# Side-chain swaps in a nanobody against NADH-quinone oxidoreductase subunit F

A helix-borne glutamate, set beside an exposed methionine and tyrosine, marks this site on NADH-quinone oxidoreductase subunit F from Candidatus Hakubella thermalkaliphila. The binder is a 121-residue nanobody (VHH). All structures and binding effects described here are computed predictions, not measurements.

Target sequence: MESIKEAENKTCQVQKSLEFFSHFLQDKMCGKCLPCMYGTEQIIEILQKLIQGEGEENDTHLLRLISSGLEETVRCKHGRDAAAVLTSSLLFEEQYQEHWEEKRCSSRVSFQ

Starting binder sequence: QVQLQESGGGVVGPGGSLRLACAFSGRTISNYFMAWFRQTPGEERDFVAAISRRGLVTSYGDFVEGRFTITRDNAKNTVNLQMNFLKPEDTADYYCAAAEPSMYTEEFSYWGQGTQVTVSS

A model of the two together, with the target as the first chain:
Amino acid sequence: MESIKEAENKTCQVQKSLEFFSHFLQDKMCGKCLPCMYGTEQIIEILQKLIQGEGEENDTHLLRLISSGLEETVRCKHGRDAAAVLTSSLLFEEQYQEHWEEKRCSSRVSFQ
Amino acid sequence: QVQLQESGGGVVGPGGSLRLACAFSGRTISNYFMAWFRQTPGEERDFVAAISRRGLVTSYGDFVEGRFTITRDNAKNTVNLQMNFLKPEDTADYYCAAAEPSMYTEEFSYWGQGTQVTVSS
């Protein structure tokens, strides 16, 4: 059996990321720097677009730019850790692409 | 040109409430982070509250202790600060501020003229 990678492909990474940042916003974000406030709000908005079938071709690229920008500019550990979570999730390129290109979720979590 | 105008300041007794408003003009407010600061004579400005462009993220200075609430109405180009349980220590000039949303913006670039809040002991 193809192990961890095959199991990860059955999980919707777009939904996991949205859940992660929603909890980060509520429980972990200190809110004391503008880059973190900007990045978190933008990430949530883009992920919501993807899940709602309103995603666009450039959305995955924007998420990568925001994640990289957060890692570069955010001074607190919580913000940098959150950016790393998004960076890792974005390695599942096909899951993100199917959300904006096909408006589909192979994991059958989005669009239900 | 972005312009900010505060209103709603005044005199109130301890424990009272005031609601400050900030009118944003020249551009649409929806693309700006908004904040409130306060200043007493001879001191640096203190951070009071900030709100992200769509209102999903808010932040407050430690001294607020749950007593103030920042909100925004992008359709009306305004941001508000509801101040409850006011203390004499809250006496200050209150300033509305705006910053362009960017990963590299670390400062508020646009400031209003201020509105005085006085909490009489």

Numbering is sequential along each chain and follows no antibody scheme. In the starting model, the binder's CDR2 loop meets that glutamate, target E41, through S52, R54, L56 and V57, while its R53 and R54 pair with target E45. F33 in CDR1 lies against target L34, M37 and Y38, and CDR3 contributes P101, M103, Y104 and F108. Each candidate is made from, and compared with, the best design so far, called the parent.

(1) Binding by the M103W variant is predicted to far surpass that of the parent. The CDR3 methionine lies against target Y38, G39, G69 and L70. Tryptophan keeps these partners and also reaches P35, I66 and T73. Its broad ring probably fills the hollow that the target's glycines leave between helices, outweighing the loss of contacts from binder V57 to target M29 and binder S59 to target G31. The swap is carried forward.

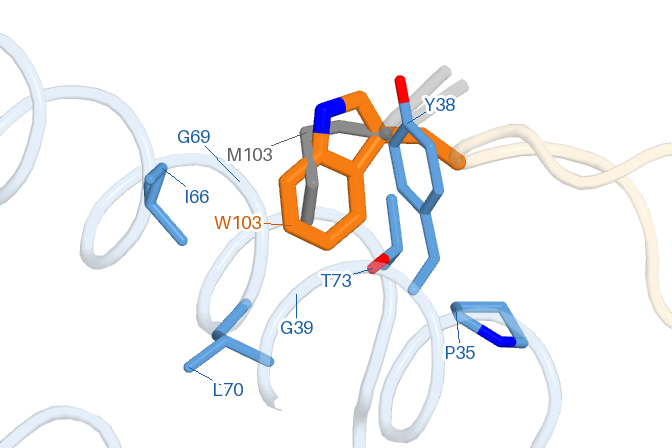
M103W, with the old side chain in gray, the new one in orange, and target P35, Y38, G39, I66, G69, L70 and T73 in blue. Only one of the repeated predictions is pictured each time, with dashes for its possible hydrogen bonds; the text follows the consensus of the predictions, so the two can differ.

(2) R54Q versus the parent: the predicted binding advantage goes to the parent. Glutamine preserves this CDR2 position's backbone hydrogen bond to target E41 and rests against that residue, but being neutral it cannot replace arginine's salt bridge with target E45. The missing charge pair is the likely cost, and R54 stays.

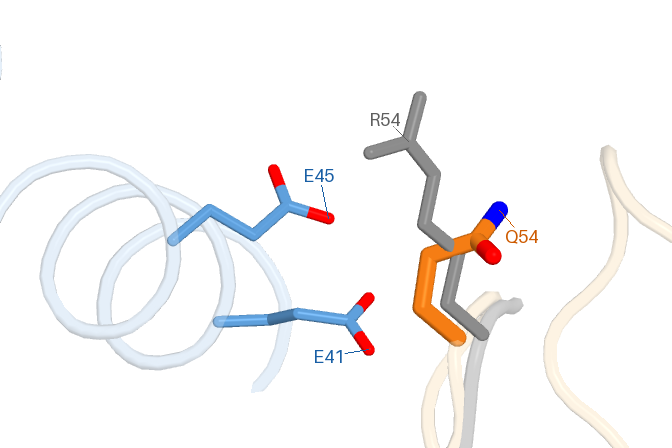
R54Q beside target E41 and E45.

(3) Taken on its own, A99V appears to favor binding in the model. Alanine and valine at this CDR3 position both only graze target L34. A larger nonpolar group suits a neighboring leucine, but the contacts do not explain the gain. This candidate becomes the parent.

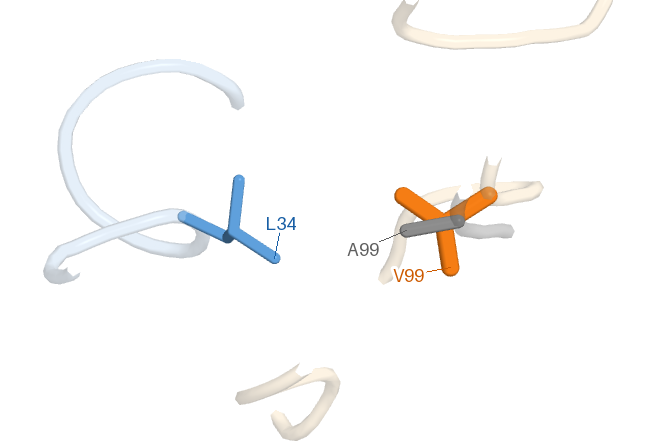
A99V beside target L34.

(4) Binding by the candidate with I51V, R53A and T105V is predicted to exceed that of the parent. In CDR2, position 51 still just brushes target M37, as position 105 in CDR3 does target L34 and P35. In the parent, R53 already lacks its initial salt bridge and holds target E41 through its backbone, which alanine also does. Binder V99 now settles against target L34. No single swap can be credited, and all three are carried forward.

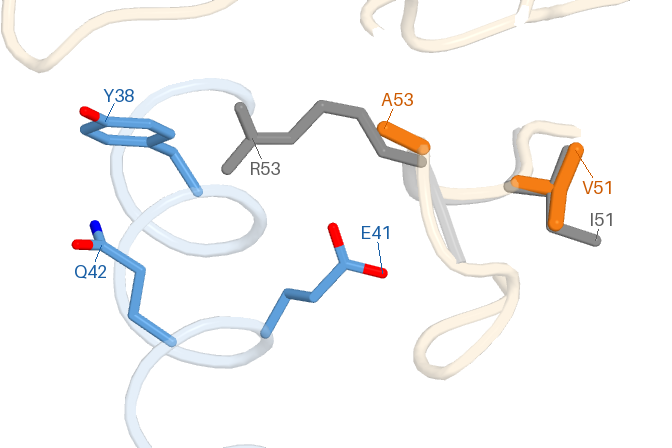
R53A and I51V with target Y38, E41 and Q42.

(5) W103M versus the parent: computed binding favors the parent. The restored methionine touches target P35, Y38, G69 and T73 but gives up G39, I66 and L70. This agrees with the first candidate and suggests that a slender, flexible chain covers the patch less well than an indole ring. W103 is retained.

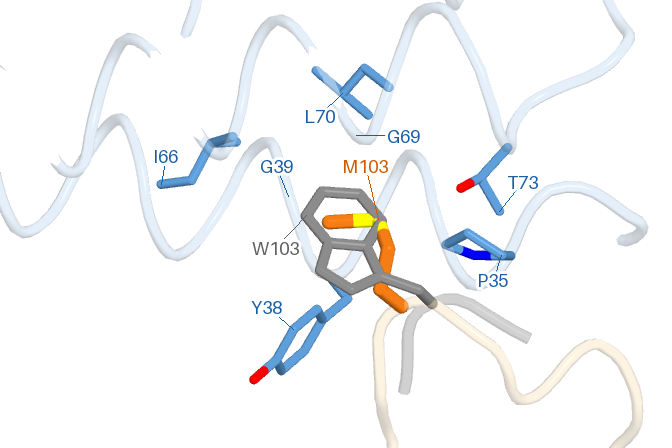
W103M among target P35, Y38, G39, I66, G69, L70 and T73.

(6) Taken together, F33M, S52R and S102R are predicted to disfavor binding strongly. In the parent, F33 rests on target M37 and Y38, S52 fits against target M37 and hydrogen-bonds to E41, and S102 in CDR3 skims target P35 and Y38. The candidate cannot be placed reliably on the target, so its contacts are unknown. Arginine may crowd the space around position 52, but the swaps' effects cannot be separated. None is kept.

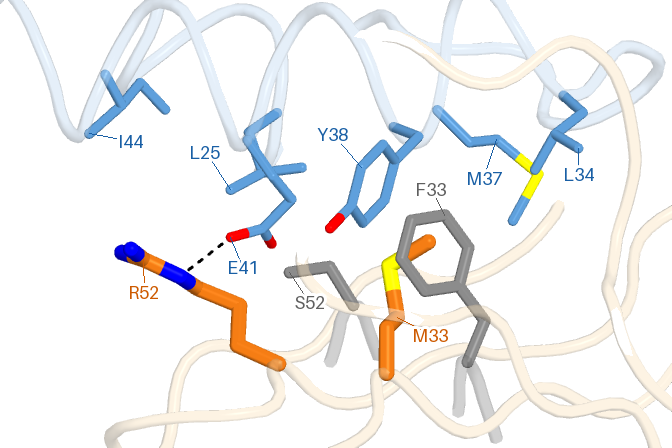
F33M and S52R with target L25, L34, M37, Y38, E41 and I44.

(7) Predicted binding by the A50I variant resembles that of the parent. Either side chain at this CDR2 position lies against target M37, so the added bulk finds no new partner. A main-chain hydrogen bond between binder framework residue Y60 and target Q26 disappears without evident net cost. The parent keeps A50.

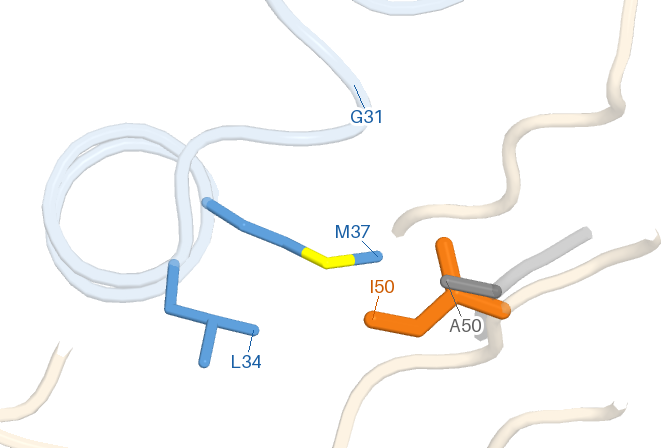
A50I with target G31, L34 and M37.

(8) E107D versus the parent: a tie in predicted binding. Both acidic side chains make only glancing contact with target L34. Shortening this peripheral CDR3 residue while preserving its charge seems to matter little, and the parent is unchanged.

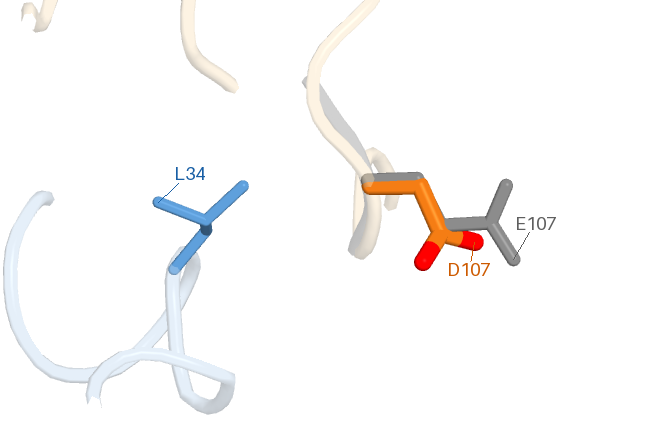
E107D beside target L34.

(9) On its own, S102D appears to weaken modelled binding. Serine lightly touches target P35 and Y38, whereas aspartate has no consistent partner. A new contact between binder S59 and target L25 does not compensate. An unpaired charge near a largely nonpolar patch may be costly, although the contacts alone do not establish this. S102 stays.

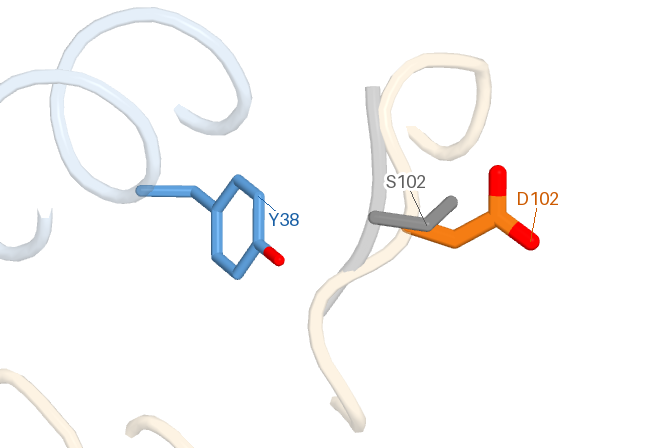
S102D beside target Y38.

(10) Binding by the F33L variant is expected to trail that of the parent. Leucine keeps this CDR1 position against target M37 and picks up L34, but it loses Y38. Nonpolar character alone thus seems insufficient, perhaps because a flat ring meets the tyrosine better than a branched chain does. The swap is dropped.

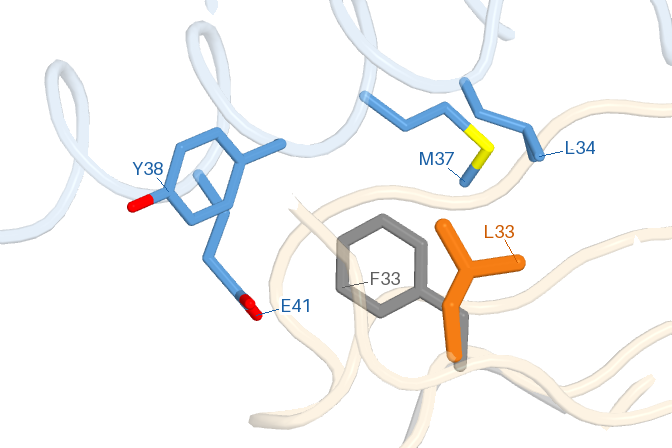
F33L with target L34, M37, Y38 and E41.

(11) F33W versus the parent: a large predicted binding advantage to the parent. Phenylalanine fits against target M37 and Y38, while the tryptophan candidate yields no dependable binding geometry. The space plausibly cannot take the larger ring, in contrast to the patch around binder position 103. F33 stays.

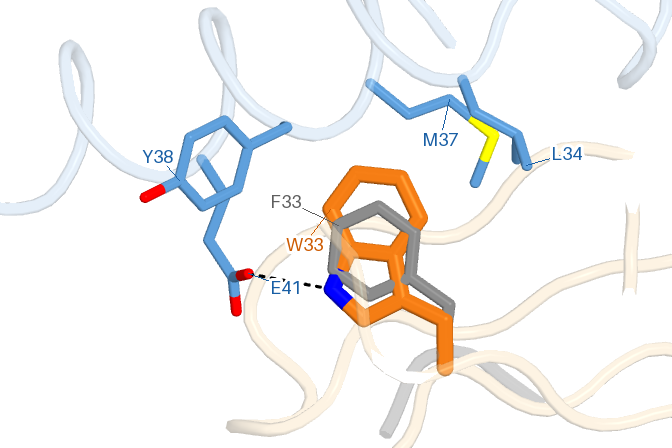
F33W with target L34, M37, Y38 and E41.

(12) As a set, R54K, L56Q and F108N appear to impair computed binding severely. The parent's R54 and L56 both offer backbone hydrogen bonds to target E41, with R54 also pairing with target E45 and L56 lying along target E41, I44 and E45. Its F108 in CDR3 covers target L34. The candidate's placement is too uncertain to assign contacts. Lysine keeps the positive charge, but the two amides replace nonpolar surface, which may contribute. No swap is isolated, and none is kept.

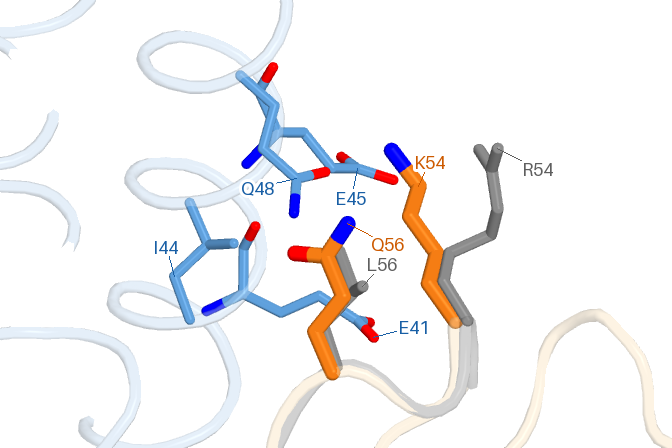
L56Q and R54K, with the variant overlaid on the parent's pose, near target E41, I44, E45 and Q48.

(13) Modelled binding by the T58S variant is about level with that of the parent. Both residues sit in CDR2 at the fringe of target L25 and Q26, so threonine's extra methyl group probably adds little to the interface. The parent stands.

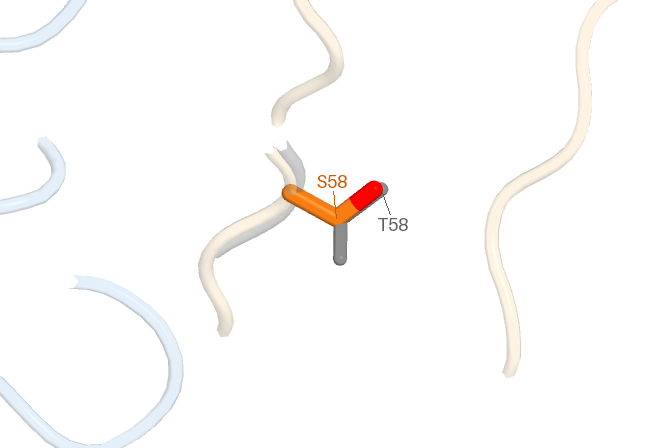
T58S, with no target residue near enough to be drawn.

(14) F33A versus the parent: predicted binding favors the parent by a wide margin. Without the ring, position 33 leaves target M37 and Y38 and makes no lasting contact. Binder S59 and Y60 also lose their hydrogen bonds to the backbone of target L25 and Q26, respectively, although binder V57 gains target M29. The ring may therefore help seat the neighboring binder surface as well as filling its own space. F33 is retained.

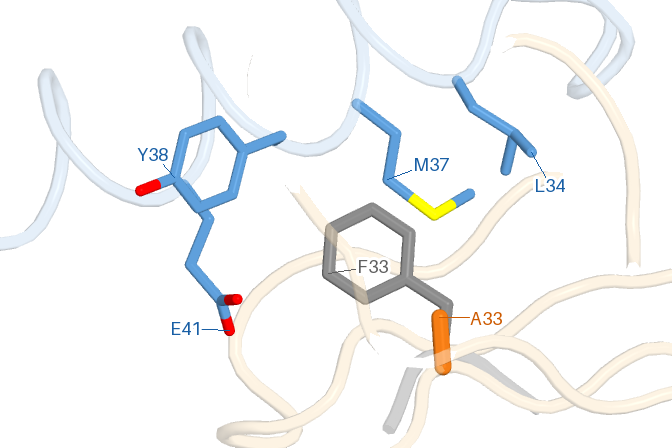
F33A with target L34, M37, Y38 and E41.

(15) Taken alone, F33R is predicted to disfavor binding strongly. The phenyl ring against target M37 and Y38 gives way to a long, charged side chain, and no trustworthy arrangement of the complex emerges. Burying a charge there is probably costly. Together with the leucine, tryptophan and alanine results, this points to a need for a nonpolar ring of moderate size, which the parent keeps.

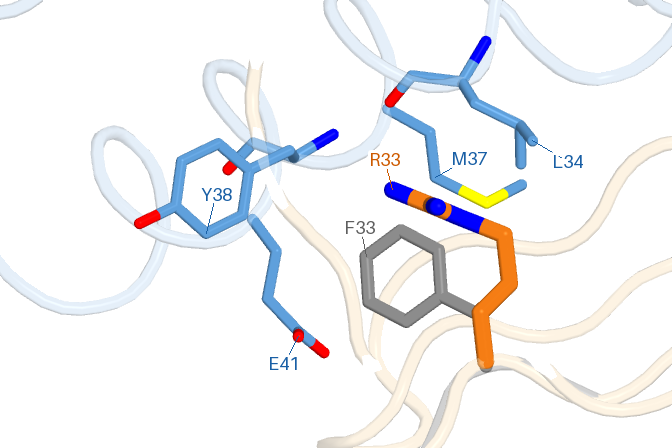
F33R, with the variant overlaid on the parent's pose, near target L34, M37, Y38 and E41.

(16) Binding by the candidate with R54L, E106S and E107R is predicted to fall far behind that of the parent. The swaps remove the charges that pair binder R54 with target E45 and binder E106, in CDR3, with target R75. In the parent, E106 also rests on target P35, and E107 only skirts target L34. The candidate has no well-defined position on the target. Lost charge pairing is a reasonable explanation, consistent with R54Q, but each swap's share is unknown. None is adopted.

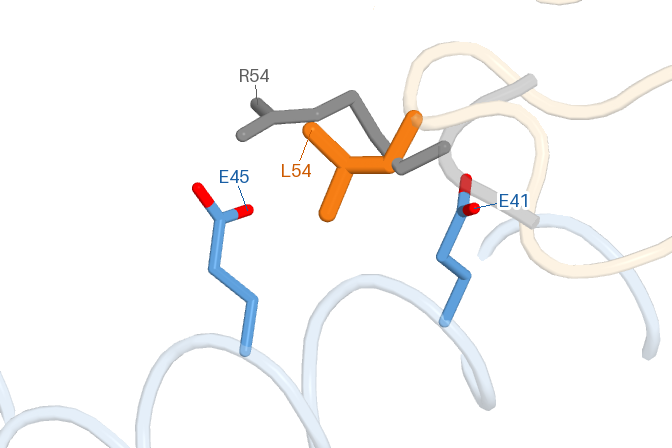
R54L beside target E41 and E45.

(17) P101D versus the parent: the expected binding advantage lies with the parent. Aspartate maintains this CDR3 position's contact with target Y38 but brings a negative charge close to target E41. Target L34 meanwhile loses binder V99 and gains binder F33. Repulsion is a likely cause, possibly compounded by the loss of proline's rigidity. P101 stays.

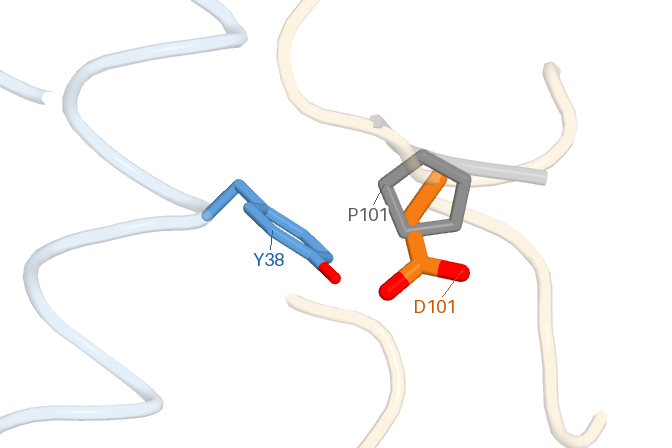
P101D beside target Y38.

(18) By itself, S52D appears to reduce predicted binding greatly. Aspartate still lies against target M37 and E41, but it sets a carboxylate beside E41 where serine offers a hydrogen bond. Binder G55 and L56 lose their backbone hydrogen bonds to that glutamate, and L56 no longer rests against it. Like charges probably disrupt the loop's hold on the glutamate, and the swap is not kept.

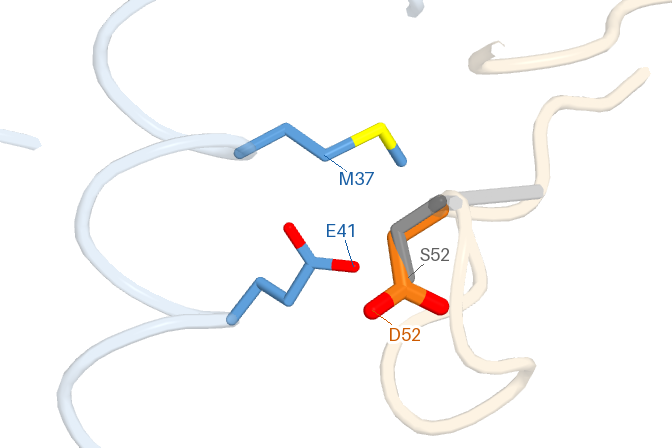
S52D beside target M37 and E41.

The best design overall is candidate 4, which carries I51V, R53A, A99V, M103W and T105V. It is predicted to bind far better than the starting design, and its interface is modelled with confidence.

Final binder sequence: QVQLQESGGGVVGPGGSLRLACAFSGRTISNYFMAWFRQTPGEERDFVAAVSARGLVTSYGDFVEGRFTITRDNAKNTVNLQMNFLKPEDTADYYCAAVEPSWYVEEFSYWGQGTQVTVSS

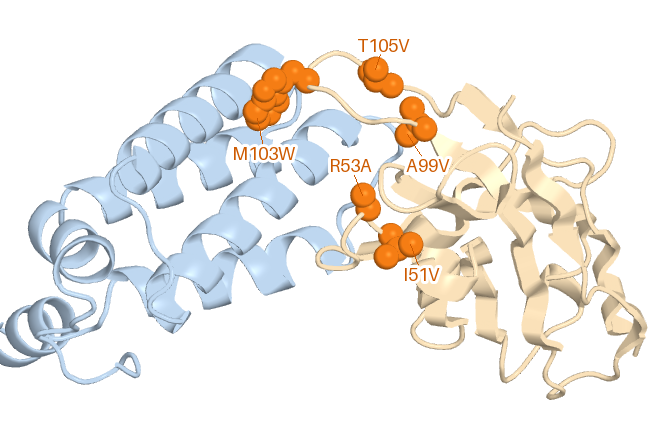
The final complex, with the target in pale blue, the binder in pale orange, and side chains that differ from the start as orange spheres.

The predictions favor a binder with aromatic side chains sized to their sites. Tryptophan at binder position 103 spans the target surface around P35, Y38, G39, I66, G69, L70 and T73, and gives the only large gain. Phenylalanine at position 33 suits target M37 and Y38 better than any smaller, larger or charged replacement tried. Around these, the favored design has P101 against target Y38, and V99 and F108 against target L34.

On the acidic side of the site, the predictions favor a CDR2 that surrounds target E41 with hydrogen-bond donors, namely a small hydroxyl side chain at position 52 and the backbone of residues 53 to 56. Arginine at position 54 complements target E45. Binder E106 pairs with target R75, although its contribution, like those of binder L56 and F108, is not tested alone. The swaps A50I, T58S and E107D are tolerated without predicted benefit. The changes to avoid are replacing F33, shrinking W103, neutralizing R54, and placing aspartate at binder positions 101, 102 or, above all, 52.